A nanobody against the delta subunit of ATP synthase

The surface that the nanobody covers is a largely helical patch on the delta subunit of ATP synthase from Actinomycetota, possibly represented here by only one domain. Two helical stretches and their adjoining loops make up the patch, which mixes hydrophobic side chains with glycines and with polar and acidic residues. All structures and outcomes here are computed rather than measured, so the predicted effects on binding may be mistaken.

Target sequence: MPHNRLLVKEEIATYAETLFSAASAEGQERVLAVRDQLEQVVFLYRGNADLRDAFDEIAYTAEQRRTIAQGVFEGFDPLLASVLSVMAERQDFSELSQINNAFAALIDERLGLAVVDVTTVVELDDELRTLISEKVAADLGKSVVLREHVDPSILGGIIMSTQGKRIDASIVSKLEQARTVLSESNDGGEC

Starting nanobody (VHH, 125 residues): DVQLVESGGGSVQAGGSLRLSCAASGKGIIIVAMGWFRQAPGKEREGVAAGLMLSGKTYYADSVKGRFTVSLDNAENTVYLQMNSLKPEDTALYYCAARVHAGSDSLLSEEYDYWGQGTQVTVSS

Residues are numbered sequentially along each chain, without an antibody numbering scheme. In the starting model, I30 of the binder's CDR1 lies against target D50 and L51, and V32 against target G71 and V72. In CDR2, L52 meets target E74, L54 sits among target L44, L51, V72, F73 and F76, and S55 covers target G75 and F76. In CDR3, R99 forms a salt bridge with target E74, A102 touches target Q70, and the backbone of G103 hydrogen-bonds to E74. Each step changes the best binder so far, called the incumbent, and is compared with it.

Step 1. R99->Y, in CDR3, ranks far worse than the starting design. Arginine pairs its positive charge with the carboxylate of target E74, whereas the tyrosine variant cannot be placed on the target with confidence. Tyrosine can donate a hydrogen bond but is neutral and less flexible, so the lost charge pair is the likely cause. The starting design remains the incumbent.

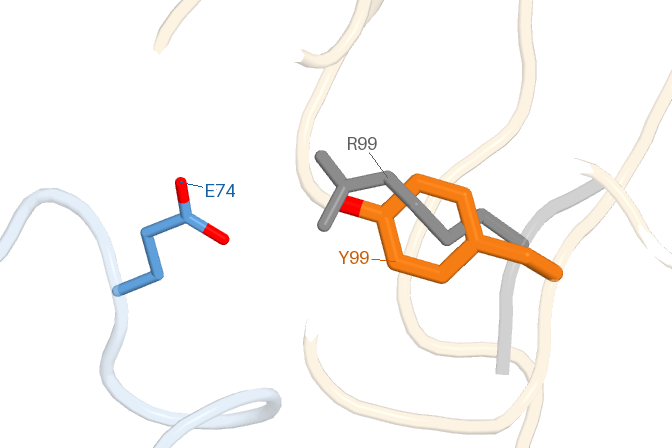
Close-up of R99->Y and target E74, with the old side chain in gray, the new one in orange and the target's residues in blue. In every panel, a dashed line is a polar contact in that particular model; the text follows the consensus of the predictions, so the two can differ.

Step 2. L52->W, in CDR2, is expected to reduce affinity. Leucine rests against target E74, and with tryptophan the model finds no reliable binding arrangement. The indole ring may be too bulky for a position next to the salt bridge, although there is no dependable structure in which to check this. L52 stays.

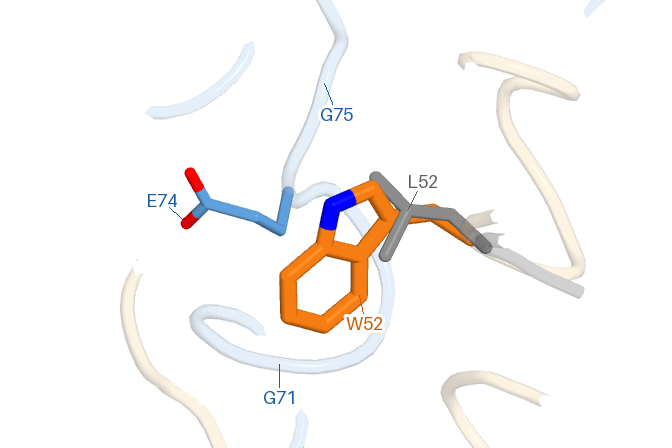
Close-up of L52->W with target G71, E74 and G75.

Step 3. With A102->P, in CDR3, the modelled interaction gets stronger. Alanine touches only target Q70, while proline keeps that contact and extends it to T67 and G71 on the same helix. Its ring offers more nonpolar surface at a spot where the target's glycine leaves room for a close approach, and it may also stiffen the loop in a suitable shape. This variant becomes the incumbent.

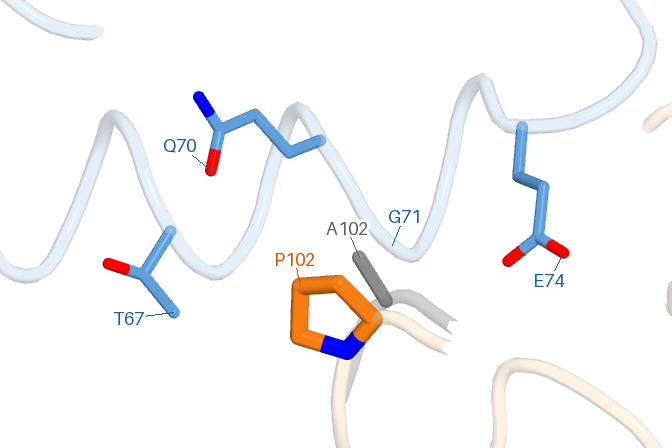
Close-up of A102->P with target T67, Q70, G71 and E74.

Step 4. L54->P, in CDR2, is expected to give a much weaker binder. In the incumbent, leucine nestles among target L44, V72, F73 and F76, and the proline variant has no trustworthy placement. Proline probably cannot reach as far into this hydrophobic cluster, and its constrained backbone may distort CDR2. The change is discarded.

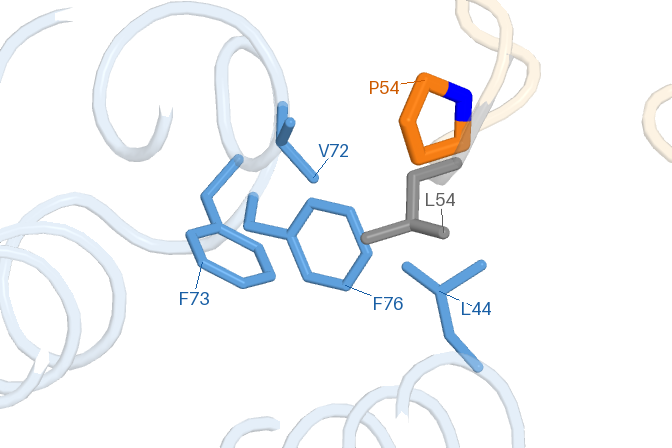
Close-up of L54->P with target L44, V72, F73 and F76.

Step 5. V32->L, in CDR1, ranks far worse. Both side chains lie against target G71 and V72, so the local contacts do not explain the result. The visible differences are at binder L54, which leaves target F73 and F76 and gains a backbone hydrogen bond to target Q40. One reading is that valine already fills the space over the helix, and the longer leucine pushes the binder into a poorer fit. V32 is retained.

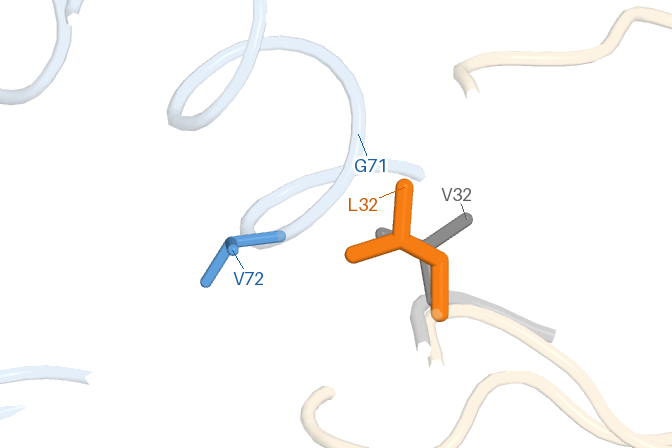
Close-up of V32->L with target G71 and V72.

Step 6. The modelled interaction gets weaker with P102->G. Proline covers target T67, Q70 and G71, whereas glycine only brushes G71 and E74. Glycine has no side chain to lay on the helix and makes the loop more flexible, which fits the suggestion from step 3 that nonpolar surface, rigidity or both are useful here. The incumbent keeps its proline.

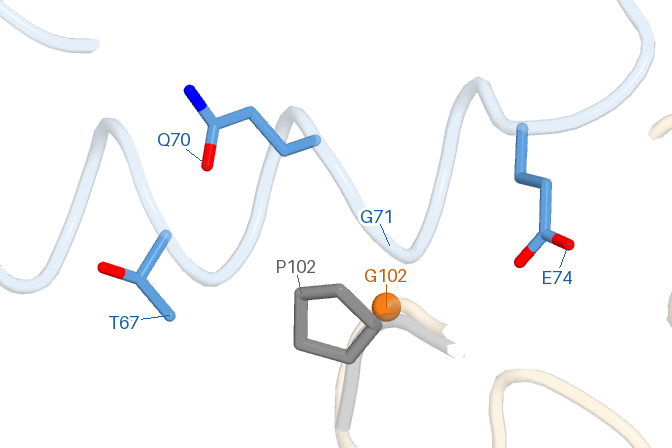
Close-up of P102->G with target T67, Q70, G71 and E74.

Step 7. R99->Y, now made in the design carrying P102, again ranks far worse. The salt bridge to target E74 is removed, and once more the binder's position on the target is uncertain. The added contact from proline apparently cannot make up for the loss of the arginine, which stays.

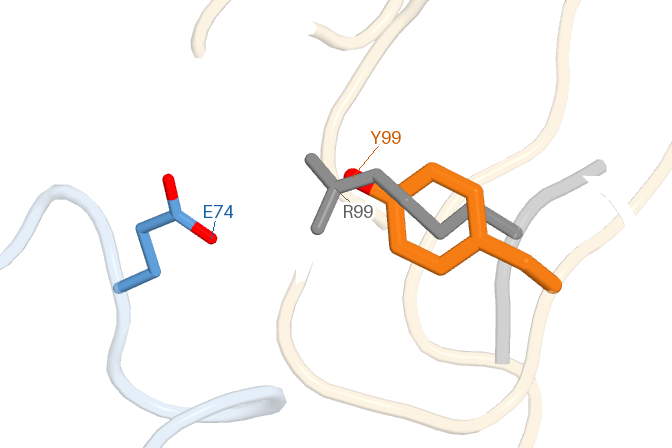
Close-up of R99->Y in the P102 design, with target E74.

Step 8. L54->I is expected to reduce affinity. Isoleucine keeps leucine's contacts with target V72 and F76 but loses L44 and F73. The backbones of binder residues 54 and 55 now hydrogen-bond to target Q40, while S55 leaves target G75 and P102 leaves target T67. Isoleucine is as large as leucine but branches closer to the backbone, so shape seems to matter as well as hydrophobicity. The new hydrogen bonds do not appear to repay the lost packing, and leucine is kept.

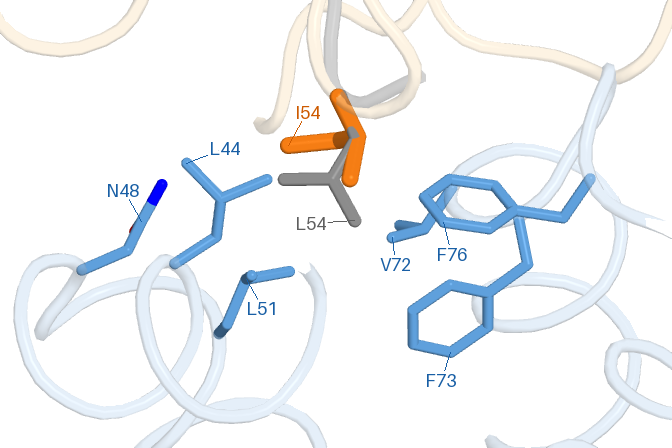
Close-up of L54->I with target L44, N48, L51, V72, F73 and F76.

Step 9. A much weaker binder is predicted for L52->R. Leucine's contact with target E74 gives way to a complex that cannot be modelled reliably. A positive charge near a glutamate might look attractive, but binder R99 already pairs with E74, and a second arginine could crowd or repel it. Together with step 2, this suggests that the position has little room for a side chain larger than leucine. The incumbent is unchanged.

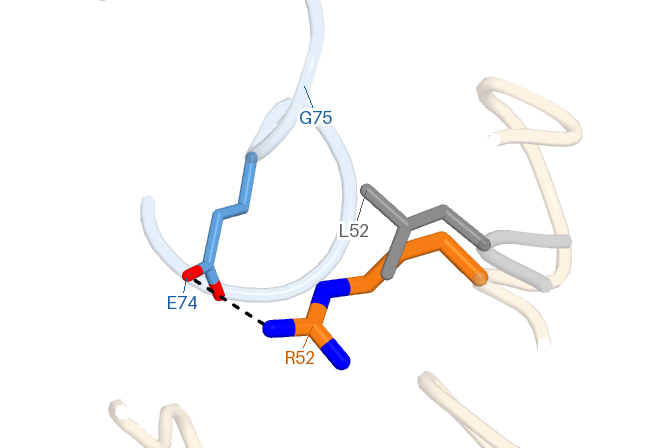
Close-up of L52->R with target E74 and G75.

Step 10. R99->N makes the modelled interaction much weaker. Without the arginine's salt bridge to target E74, no convincing bound arrangement emerges. Asparagine is polar but short and uncharged, so an ability to hydrogen-bond does not seem to be enough at this position. R99 is retained.

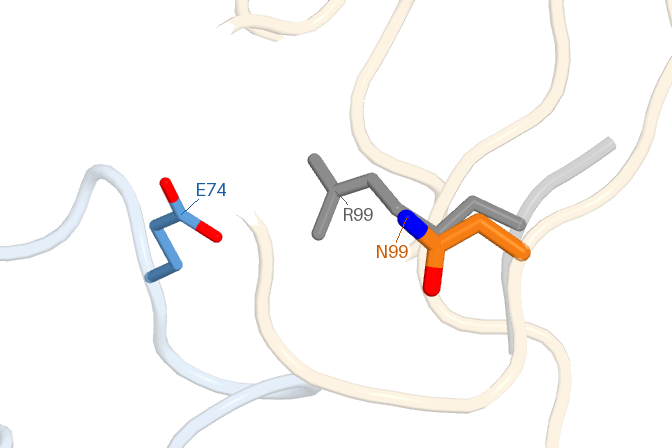
Close-up of R99->N with target E74.

Step 11. I30->L, in CDR1, ranks about the same as the incumbent. Leucine preserves isoleucine's contacts with target D50 and L51 and adds V72, and the backbone of binder L54 gains a hydrogen bond to target Q40. These additions bring no clear benefit. Unlike position 54, this site appears to accept either isomer, and I30 stays in place.

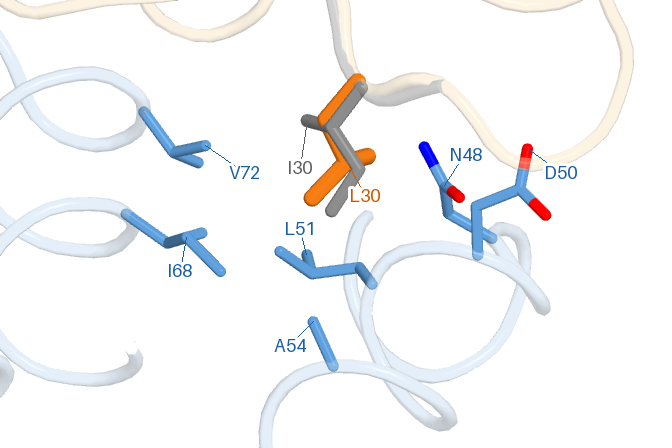
Close-up of I30->L with target N48, D50, L51, A54, I68 and V72.

Step 12. G103->M, in CDR3, ranks worse. Glycine only grazes target E74 in the incumbent's model, and methionine does no more than that, so the contacts offer no explanation. Possibly the loop needs the backbone freedom of glycine after P102, or the long nonpolar side chain finds nothing to bury itself against. The change is not carried forward.

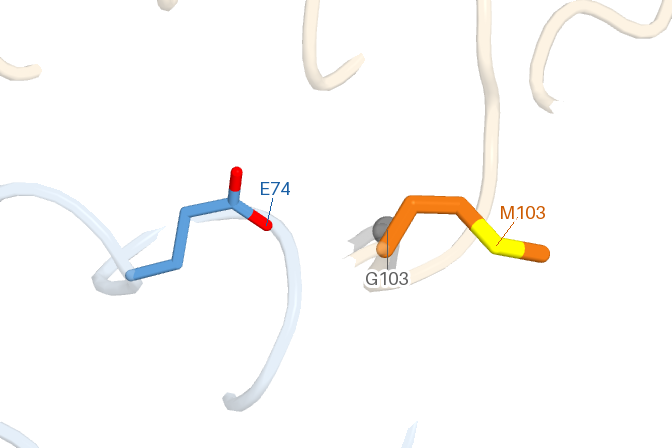
Close-up of G103->M with target E74.

Step 13. R99->T is expected to reduce affinity sharply. The salt bridge with target E74 is lost, and the model again fails to settle on a placement for the binder. An aromatic ring, an amide and a small alcohol have now fared alike, and all lack arginine's charge and reach, which are therefore probably what the position requires. The incumbent stands.

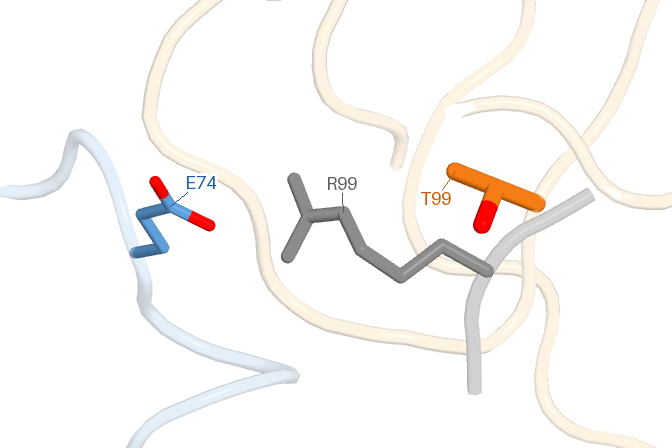
Close-up of R99->T with target E74.

Step 14. The variant with S55->N, in CDR2, is expected to be a weaker binder. Serine lies against target G75 and F76, whereas asparagine retains only F76. A glycine exposes the target's backbone, and the small serine can probably approach it more closely than the bulkier amide can. S55 is kept.

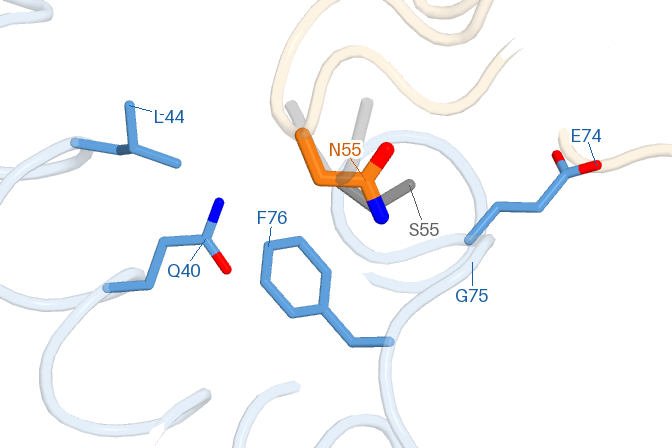
Close-up of S55->N with target Q40, L44, E74, G75 and F76.

Step 15. G28->A, in CDR1, ranks better. Glycine makes only a glancing contact with target D50, and alanine has no persistent contact with the target, so the interface does not account for the gain. Alanine allows fewer backbone conformations and may help to hold CDR1 in shape, but this is conjecture. The design with A28 and P102 becomes the incumbent.

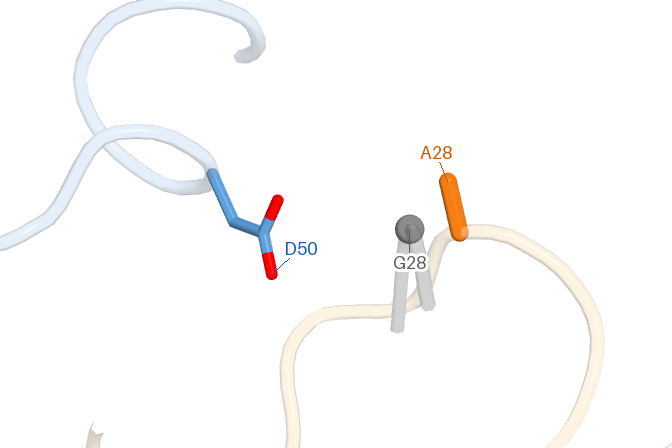
Close-up of G28->A with target D50.

Step 16. When L52->W is made in this new incumbent, the modelled interaction gets much weaker. As in step 2, leucine's contact with target E74 is exchanged for a complex with no dependable geometry. The changes adopted in CDR1 and CDR3 do not seem to have made room for a large ring here, and leucine remains.

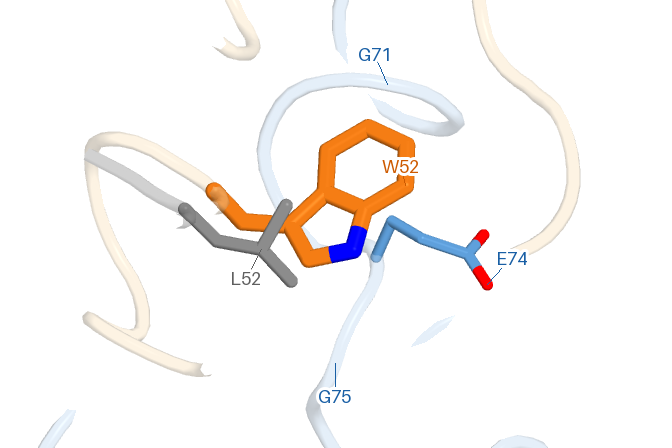
Close-up of L52->W in the design with A28 and P102, with target G71, E74 and G75.

Step 17. L54->W is expected to enhance affinity. Tryptophan keeps leucine's contacts with target L44 and V72, gives up F73 and F76, and reaches N48 and L51. Nearby, binder S55 gains a hydrogen bond to the backbone of target E74, and binder K57 comes to rest against target G75. The broad indole plausibly covers the hydrophobic surface between the two helices better than leucine, isoleucine or proline, while letting the rest of CDR2 settle against the target's loop. The gain also shows that contact with the phenylalanines from this position is dispensable in the model. This variant becomes the incumbent.

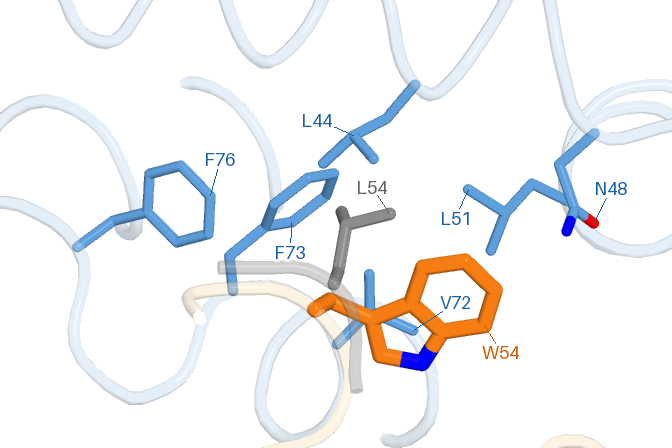
Close-up of L54->W with target L44, N48, L51, V72, F73 and F76.

Step 18. S106->N, in CDR3, leaves the predicted affinity essentially unchanged. Serine and asparagine both make only marginal contact with target E74, as would suit a position at the rim of the interface where either polar side chain can face solvent. The incumbent keeps S106.

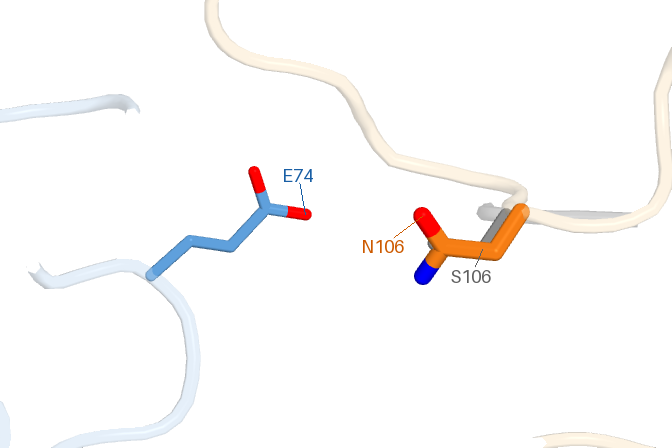
Close-up of S106->N with target E74.

The best design overall is the one from step 17, which carries G28->A + L54->W + A102->P. It ranks far better than the starting design, and its interface is predicted with confidence.

Final sequence: DVQLVESGGGSVQAGGSLRLSCAASGKAIIIVAMGWFRQAPGKEREGVAAGLMWSGKTYYADSVKGRFTVSLDNAENTVYLQMNSLKPEDTALYYCAARVHPGSDSLLSEEYDYWGQGTQVTVSS

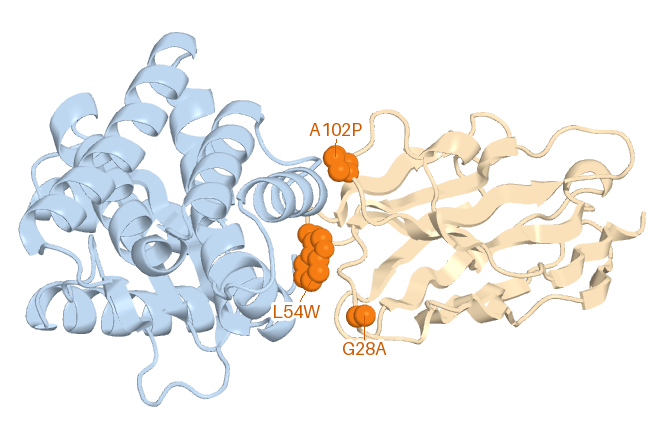
The whole final complex, with the target in pale blue, the binder in pale orange and the side chains that differ from the start as orange spheres.

Taken together, the predictions favor a binder that combines a charge pair at target E74 with close hydrophobic packing on the neighboring helices. In the final model, binder R99 supplies the salt bridge, L52 lies against the same glutamate, and the backbone of G103 hydrogen-bonds to it. Position 54 does best with a broad aromatic side chain, tryptophan, spanning target L44, N48, L51 and V72. Proline is preferred at 102, against target Q70 and G71, and the compact valine at 32, against G71 and V72. A small serine at 55 fits the target's E74 to F76 loop, where K57 also hydrogen-bonds to the backbone of G75. Alanine is favored over glycine at 28 despite making no steady contact, while position 30 accepts isoleucine or leucine against target L51, and position 106 accepts serine or asparagine.

The predictions argue against neutral replacements for R99, against larger side chains at 32, 52, 55 and 103, against proline or isoleucine at 54, and against glycine at 102. Among the changes tried, added bulk is favored at the interface only where it finds more target surface to cover, at 54 and 102.